User: The target is a YjcQ family protein from Holdemanella, or possibly one domain of it. The site is mostly helical, with some adjoining loops, and the design is a 79-residue minibinder.

Target sequence: MAKDDYDVVVFKILLYYYAIFKGTILFNETEFKRAIKYDSFADGYLERVLKLMSEENLIDEVYVSKAWGNQYMMLNDLSDIEITAEGIHYLKENSGMENVKKYLLDHVEMISTLINIVSL

Starting binder: MTYKEKMLLFLQKTKEIYKNGEDKTLIYSAAQEIFFADPNLSEEQKEFAQDLATQLIMAPEEELEEVIEIIDKIIAANQ

Backbone model:
Amino acid sequence: MAKDDYDVVVFKILLYYYAIFKGTILFNETEFKRAIKYDSFADGYLERVLKLMSEENLIDEVYVSKAWGNQYMMLNDLSDIEITAEGIHYLKENSGMENVKKYLLDHVEMISTLINIVSL
Amino acid sequence: MTYKEKMLLFLQKTKEIYKNGEDKTLIYSAAQEIFFADPNLSEEQKEFAQDLATQLIMAPEEELEEVIEIIDKIIAANQ
């Protein structure tokens, strides 16, 4: 079962492809799968998410076929996918979905521990 | 470079990106160079760095001063 809700997964996918669109990164499958927490997904979940995102016109270059057992299979590579203008607008409308200040404050002890290696 | 040194460098680069008004997706590029390219880091260490980068990229413009202040406190406490 995926750790993140569908909406969070969609947002992380769009953010990754947006960085590619901006030219700040190149696609790397290991980094992509880490970003979306792919290891927590049931088989075929990513393909279903990508299919729905493509149907909503958030991404392009998603070619799927219905495989055995009503699962979807990508016919092309994840590196082929491109964010659309609609996907970029979605990111802007949902920026701040998580509160960065709360995140940093909630994790200050962990960050400080990793930085200092302080045993208390 | 230790994980601590990497994290301080990463936070300093993030602060520079914010202050210079640069594209926040450059924070991912910084994470790639500092963390993801290092084969000696664990997957847990890389996952934490990636989650942090995602949060820092999403910081709204109106909150950047406050986020920089928190980053400054973290850096100061660990130098």
């Amino acid at each position: 079962m995926a750790k993140d809700d569908y909406d969070v997964v969609v947002f992380k996918i769009l953010l990754y492809y947006y960085a590619i669109f901006k030219g700040t990164i190149l696609f790397n499958e290991t980094e992509f799968k880490r970003a979306i927490k792919y290891d927590s997904f049931a088989d075929g979940y990513l393909e279903r998410v990508l299919k729905l995102m493509s149907e909503e016109n958030l991404i392009d270059e998603v070619y799927v076929s219905k495989a055995w057992g009503n699962q979807y299979m990508m016919l092309n590579d994840l590196s082929d996918i491109e964010i659309t203008a609609e996907g970029i607008h979605y990111l802007k409308e949902n920026s701040g979905m998580e509160n960065v200040k709360k995140y940093l404050l909630d994790h200050v002890e962990m960050i400080s521990t990793l930085i200092n290696i302080v045993s208390l | 470079m230790t994980y601590k040194e990497k994290m301080l460098l990463f936070l300093q680069k993030t602060k520079e990106i914010y202050k210079n008004g640069e594209d926040k997706t450059l924070i991912y590029s910084a994470a790639q160079e500092i963390f993801f390219a290092d084969p000696n880091l664990s997957e847990e260490q890389k996952e934490f760095a990636q989650d942090l980068a995602t949060q820092l990229i999403m910081a709204p413009e109106e909150e950047l001063e406050e986020v920089i202040e928190i980053i400054d406190k973290i850096i100061a406490a660990n130098q």

How should I read the comparisons?

Reply: Every structure and binding outcome here is a prediction, with no experimental measurement behind it. Each round mutates the best design so far, called the parent sequence, and is compared with it.

User: Binder Y3, in helix 1, rests against target L114, while binder L52, in helix 3, grazes target Y103 and L104. Does Y3F+L52P help, hurt or make no difference?

Reply: It is predicted to hurt, so the starting design stays. F3 meets target V118 instead, P52 has no lasting contact, and binder Q50 loses its hydrogen bond to the target's E31 backbone. Proline probably distorts helix 3, though the two mutations are not separated.

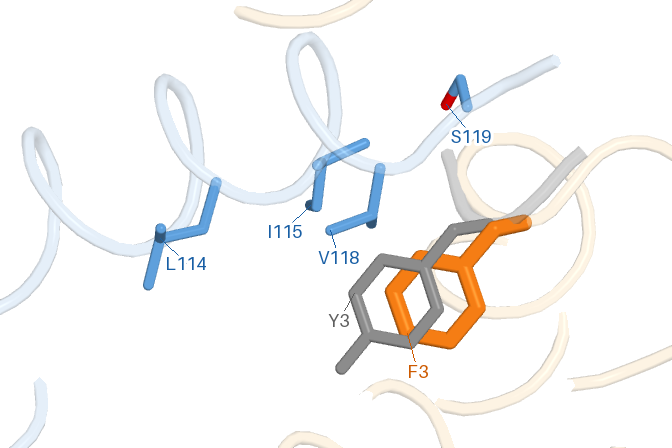
Y3F is shown near target L114, I115 and V118, with the old side chain gray, the new one orange and target residues blue. Dashes in these pictures mark polar contacts in a single prediction; a bond that most other predictions lack is treated as absent in the text.

User: In helix 2, binder L26 lies against target T24, and binder S29 brushes target T24 and I25. Does L26W+S29R make a weaker binder?

Reply: No, a stronger one in the predictions, and both mutations carry forward. W26 stays against target T24, and R29 hydrogen-bonds to that residue's backbone. Arginine's reach and tryptophan's broad ring may both suit this target loop.

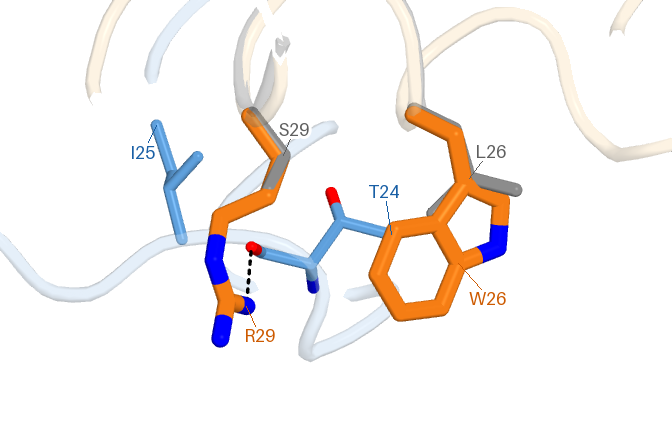
L26W+S29R is shown beside target T24 and I25.

User: Binder E43, in helix 3, forms a salt bridge with target R34, and binder E63, in helix 4, skims target N99, V100 and K101. Could E43M+E63R cost some grip?

Reply: Yes, the modelled grip loosens sharply, and the pair is dropped. M43 finds no stable partner, while R63 touches target M97 but sits near the positive target K101. Losing a salt bridge while adding repulsion is a plausible cause.

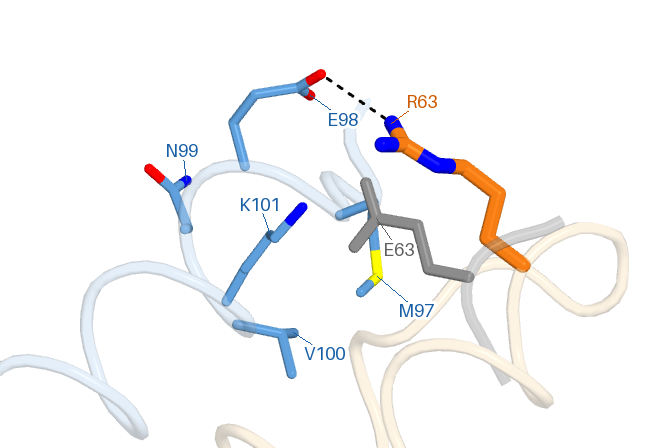
E63R is shown with the target stretch from M97 to K101.

User: Binder Q45, in helix 3, contacts target V118. Is Q45V worse at binding than the parent sequence?

Reply: No, it is predicted to be better, and V45 joins the parent sequence. Valine makes no consistent contact with the target, so the contacts do not explain the gain.

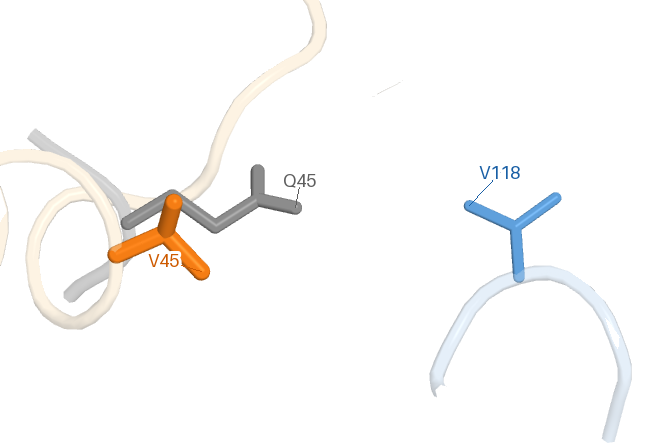
Q45V is shown near target V118.

User: With binder V45 now holding no target partner, how does binding shift, if at all, with V45K?

Reply: Computed binding shifts downward, so valine stays. Lysine also finds no partner, and binder Y3 loses contact with target I115. The effect may be indirect, but its cause is unclear.

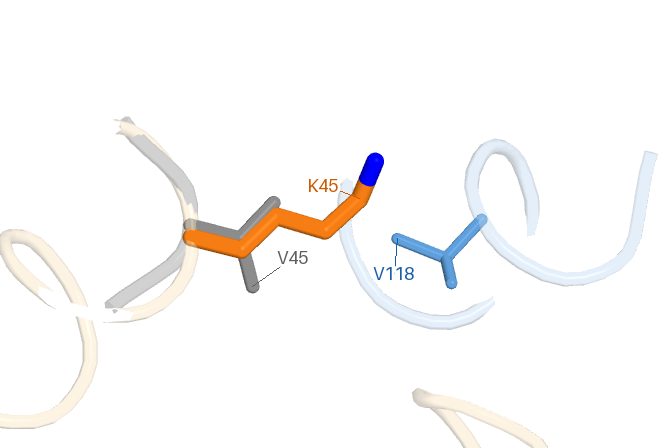
V45K is shown near target V118.

User: Binder I57, in helix 3, sits against target L15. Is I57V favourable or unfavourable for binding?

Reply: Neither; it looks neutral in the predictions, and I57 is retained. Valine still reaches target L15, and binder Y28 gains contact with it too, although binder Q50 loses hydrogen bonds. A slightly smaller hydrophobic side chain seems to be tolerated here.

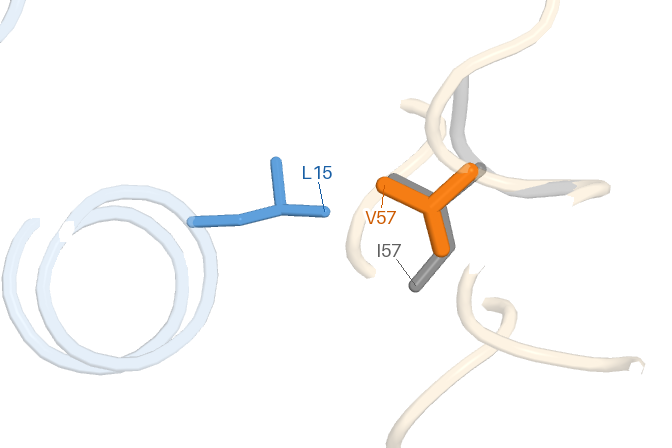
I57V is shown against target L15.

User: In helix 3, binder Q50 contacts target R34 and A35, hydrogen-bonding to R34 and the target's E31 backbone. Binder T54 touches target L15. How do you rate Q50E+T54I?

Reply: It hurts predicted binding badly and is set aside. E50 stays against target R34 and A35 but trades those hydrogen bonds for bonding to the A35 backbone. I54 touches target K12 and L15. Glutamate lacks glutamine's side-chain hydrogen-bond donor, which may matter, but this round cannot apportion the loss.

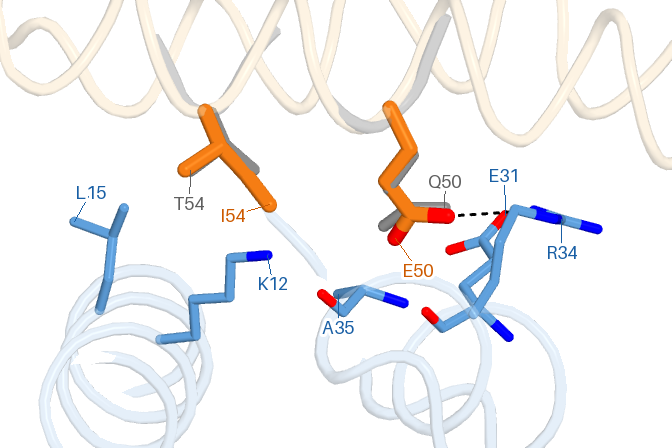
Q50E+T54I is shown among target K12, L15, E31, R34 and A35.

User: Binder K46, in helix 3, lies against the similarly charged target R34, and binder T54 still touches target L15. Does K46Y+T54I weaken the binder?

Reply: No, it is expected to bind more strongly, and both mutations enter the parent sequence. Y46 lies along target R34 and A35 and hydrogen-bonds to the A35 backbone, while I54 meets target F11 and L15. Relief of charge repulsion and a better hydrophobic match could both contribute. T54I also appears in the previous round, so its partner mutation evidently matters.

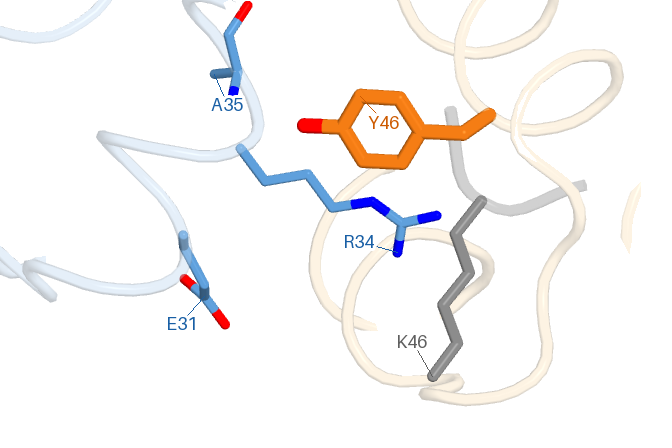
K46Y is shown with target E31, R34 and A35.

User: In helix 3, binder D51 only grazes target Y103, and binder I54 covers target F11 and L15. Could D51I+I54L loosen the grip?

Reply: Yes, the predicted grip loosens greatly, so neither is kept. I51 settles against target Y103, but L54 retains only target L15. Binder M58 also loses target F11, and binder Y46 loses its hydrogen bond. Uncovering F11 may outweigh the added packing around Y103, though removing the aspartate could also be costly.

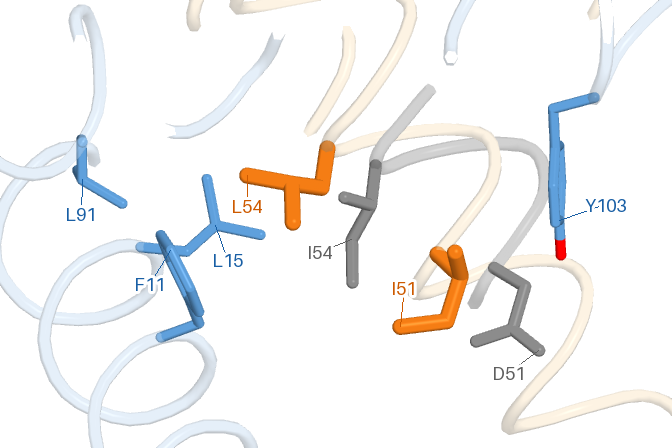
D51I+I54L is shown with target F11, L15, L91 and Y103.

User: Binder Y3 now touches target L114, I115 and V118. Is Y3L worse than the parent sequence?

Reply: No, they are comparable in predicted binding, and Y3 stays. Leucine holds none of those contacts steadily, which suggests that this position contributes little despite tyrosine's packing.

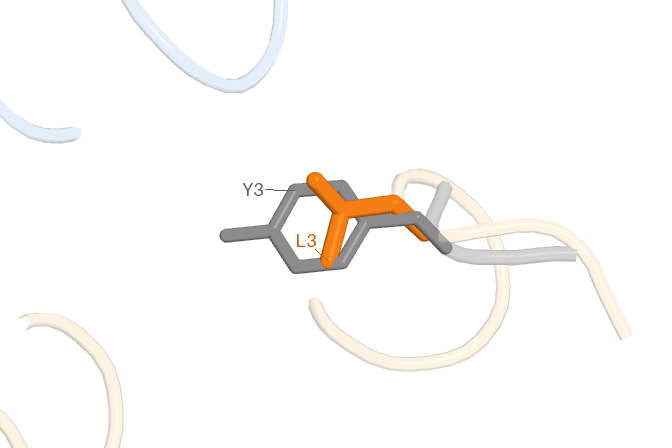
Y3L is shown with the old binder laid onto the new pose and no target residue close enough to draw.

User: Binder Q50 now hydrogen-bonds to target K12 and the target's A35 backbone, while binder D51 brushes target Y103. Which way, if any, does binding move with Q50G+D51P?

Reply: It moves far downward in the predictions, and the parent sequence stands. G50 loses its hold on the target, P51 only skims target Y103, and binder T25 and L41 lose backbone hydrogen bonds to the target. Glycine and proline both tend to destabilize helices, so together they probably disturb helix 3.

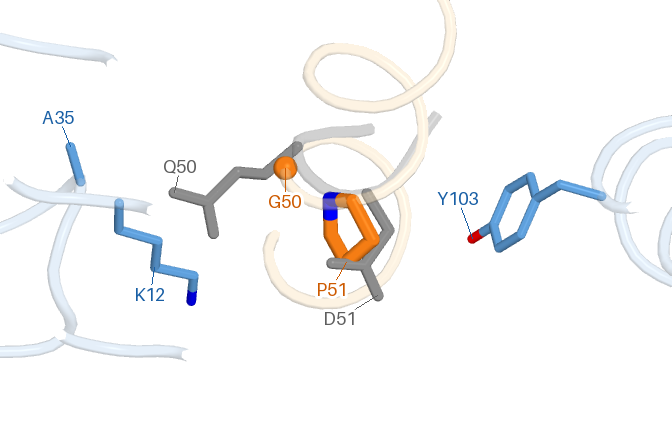
Q50G+D51P is shown near target K12, A35 and Y103.

User: Binder T25, in helix 2, nestles among target Y18, A19, K22 and T24, hydrogen-bonding to T24. State whether T25S is favourable or unfavourable.

Reply: Unfavourable, as modelled, so threonine remains. Serine preserves the hydrogen bonds and most of the packing but no longer reaches target Y18. Threonine's extra methyl group likely supplies useful packing there.

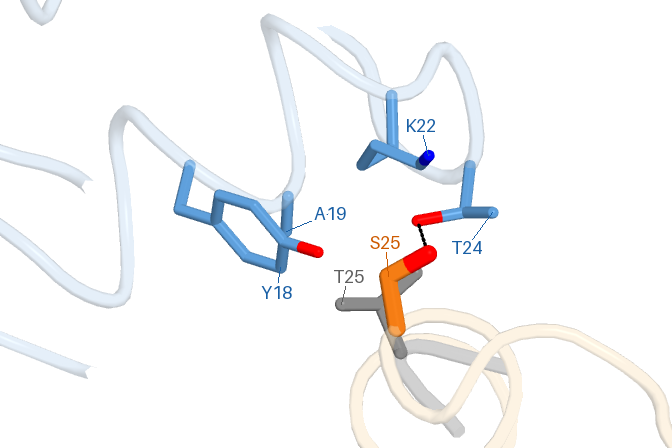
T25S is shown among target Y18, A19, K22 and T24.

User: Binder Q50 bonds to target K12 and A35, and binder L52 lightly touches target Y103 and L104. Rate Q50E+L52W: helps, hurts or neutral?

Reply: It hurts computed binding and is not adopted. E50 forms a salt bridge with target K12 but loses the hydrogen bond to the target's A35 backbone. W52 spreads across target Y103, L104, H107 and I111, while binder N78 loses target I115. The added contacts may not repay the lost hydrogen bonding or the cost of fitting a bulky ring.

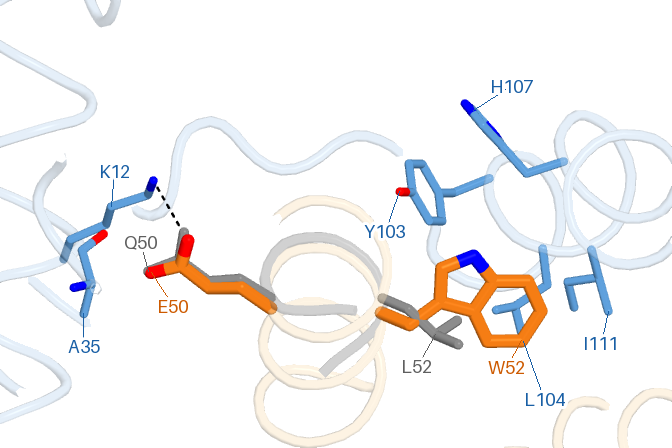
Q50E+L52W is shown with target K12, A35, Y103, L104, H107 and I111.

User: Binder L56, in helix 3, makes only glancing contact with target V100 and L104. Does L56H make a weaker binder?

Reply: Yes, a much weaker one by prediction, so leucine stays. Histidine contacts both target residues more fully, while binder Y3 loses target L114. Burying a polar ring against hydrophobic side chains is probably costly.

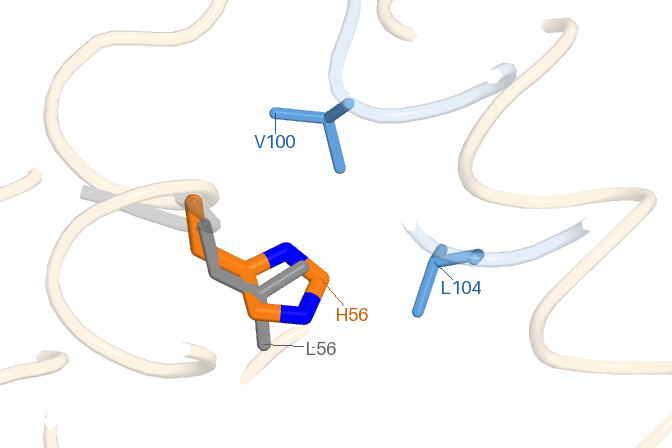
L56H is shown beside target V100 and L104.

User: Starting again from binder Q50 on target K12 and A35, and binder L56 near target V100 and L104, could Q50E+L56Y cost grip?

Reply: Yes, the modelled grip loosens, and the parent sequence is unchanged. E50 again pairs with target K12 without bonding to the target's A35 backbone. Y56 just grazes target I111, and binder I70 loses target K101. Either the altered bonding or a poorly fitting tyrosine could be responsible.

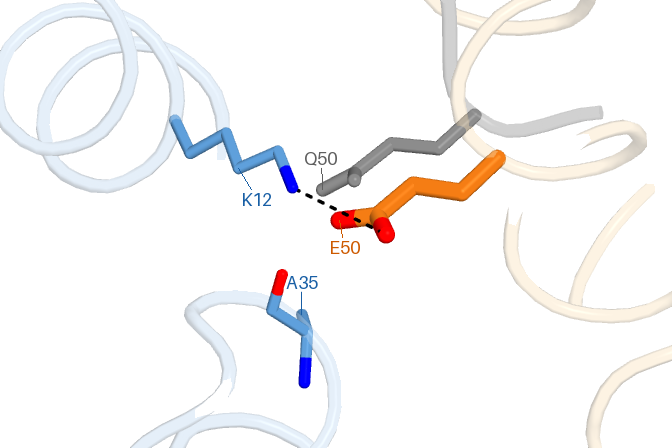
Q50E is shown with target K12 and A35.

User: Binder E43 now only skims target M1 and R34. Does E43L bind worse than the parent sequence?

Reply: No, the predictions are comparable, and E43 is kept. Leucine rests against target M1, binder F36 gains a backbone hydrogen bond to target R34, and binder N78 loses target I115. The earlier salt bridge at position 43 is already absent, so there may be little to lose.

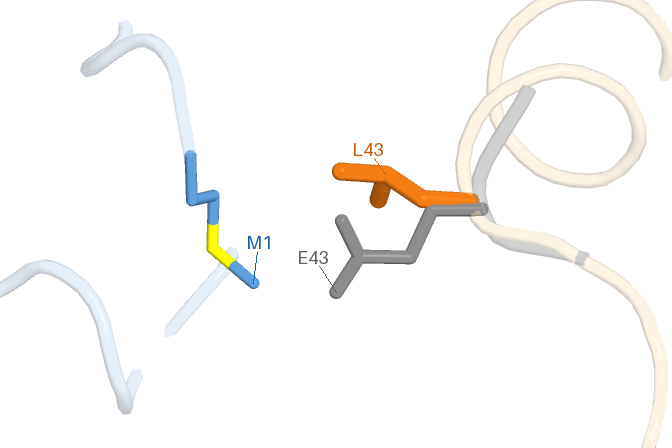
E43L is shown beside target M1.

User: Binder E47, in helix 3, lies along target K37 and forms a salt bridge with it. Can you tell me whether E47D shifts binding?

Reply: Predicted binding doesn't shift appreciably, so E47 remains. The shorter aspartate gives up the packing but keeps the salt bridge, suggesting that side-chain length matters little while the charge is preserved.

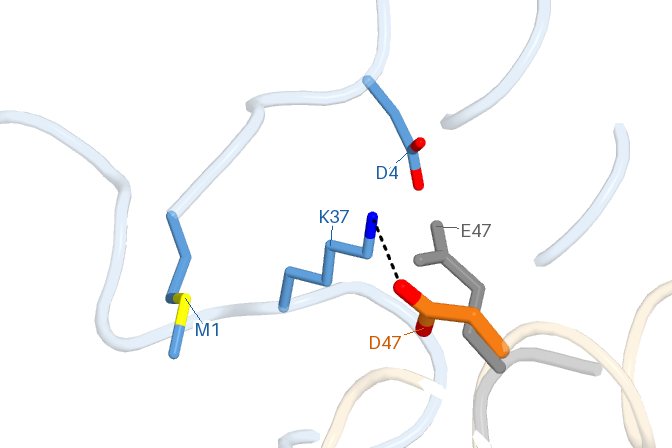
E47D is shown with target M1, D4 and K37.

User: Binder Q32, in helix 2, touches target I25 and hydrogen-bonds to target E31. Binder Q55, in helix 3, leans on target Y103. Is Q32K+Q55W favourable or unfavourable?

Reply: Unfavourable in the predictions, and neither mutation is retained. K32 forms a salt bridge with target E31 but leaves target I25, while W55 still touches only target Y103. An exposed salt bridge may not make up for lost packing, and the larger ring finds no new partner, but their effects cannot be separated.

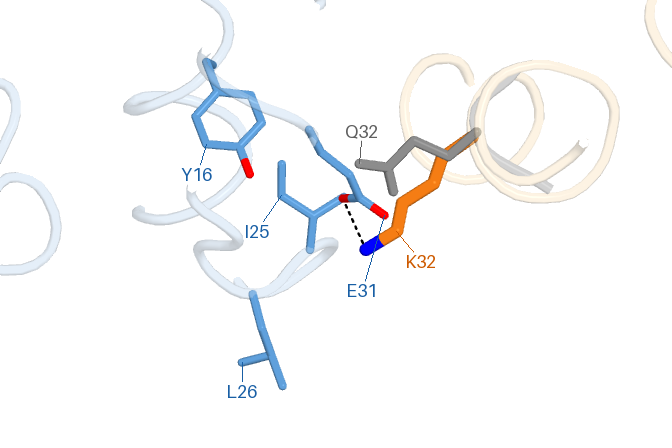
Q32K is shown near target Y16, I25, L26 and E31.

User: Binder V67, in helix 4, contacts target V100, and binder Q50 still bonds to target K12 and A35. Does Q50E+V67F help, hurt or leave binding alone?

Reply: It is predicted to hurt, so the parent sequence holds. E50 again makes the salt bridge to target K12 and loses the hydrogen bond to target A35. F67 reaches target V100, K101 and L104, but binder A59 and I70 lose their contacts with V100 and K101, respectively. The ring may crowd its neighbours, though Q50E could also account for the drop.

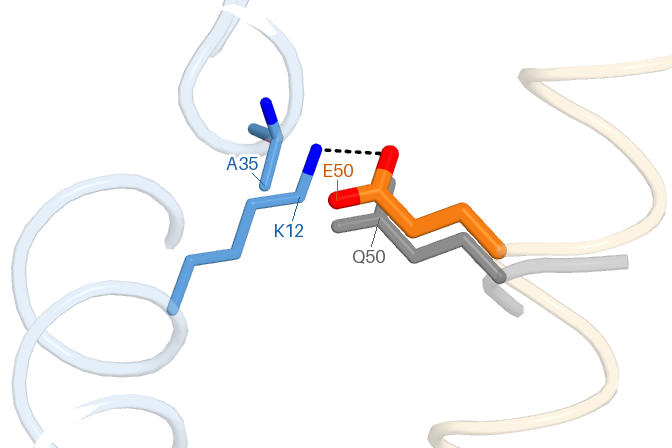
Q50E is shown next to target K12 and A35.

User: Which design comes out best overall?

Reply: The one carrying L26W+S29R+Q45V+K46Y+T54I. It is predicted to bind far better than the starting design, and its interface is modelled with confidence.

Final binder: MTYKEKMLLFLQKTKEIYKNGEDKTWIYRAAQEIFFADPNLSEEVYEFAQDLAIQLIMAPEEELEEVIEIIDKIIAANQ

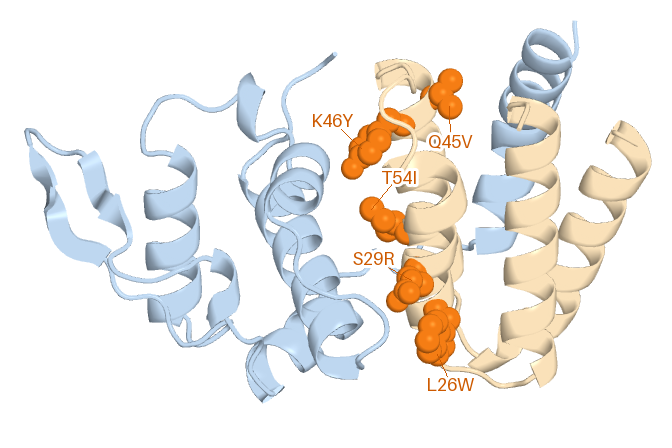
The final complex is shown with the target pale blue, the binder pale orange and the side chains that differ from the start as orange spheres.

User: What does this target want from a binder?

Reply: The predictions favor hydrophobic cover for target F11 and L15, supplied by binder I54, I57 and M58 on helix 3. On the same helix, they favor an uncharged Y46 against target R34 and A35, Q50 linking target K12 to the A35 backbone, and valine over glutamine or lysine at binder position 45. Either acidic residue at binder position 47 suits target K37.

Around target T24, they favor binder T25, with both its hydroxyl and its methyl, and the pairing of an aromatic W26 with a long hydrogen-bond donor, R29. Binder helices 1 and 4 add mostly hydrophobic contacts along the target from V100 to V118.

They argue against histidine at binder position 56 and serine at 25. On the evidence of paired mutations only, they also disfavor proline or glycine within helix 3, glutamate at binder position 50, positive charge near target K101, and large aromatic rings at binder positions 52, 55, 56 and 67. Added contacts alone do not ensure better predicted binding, especially when existing packing or hydrogen bonds are lost.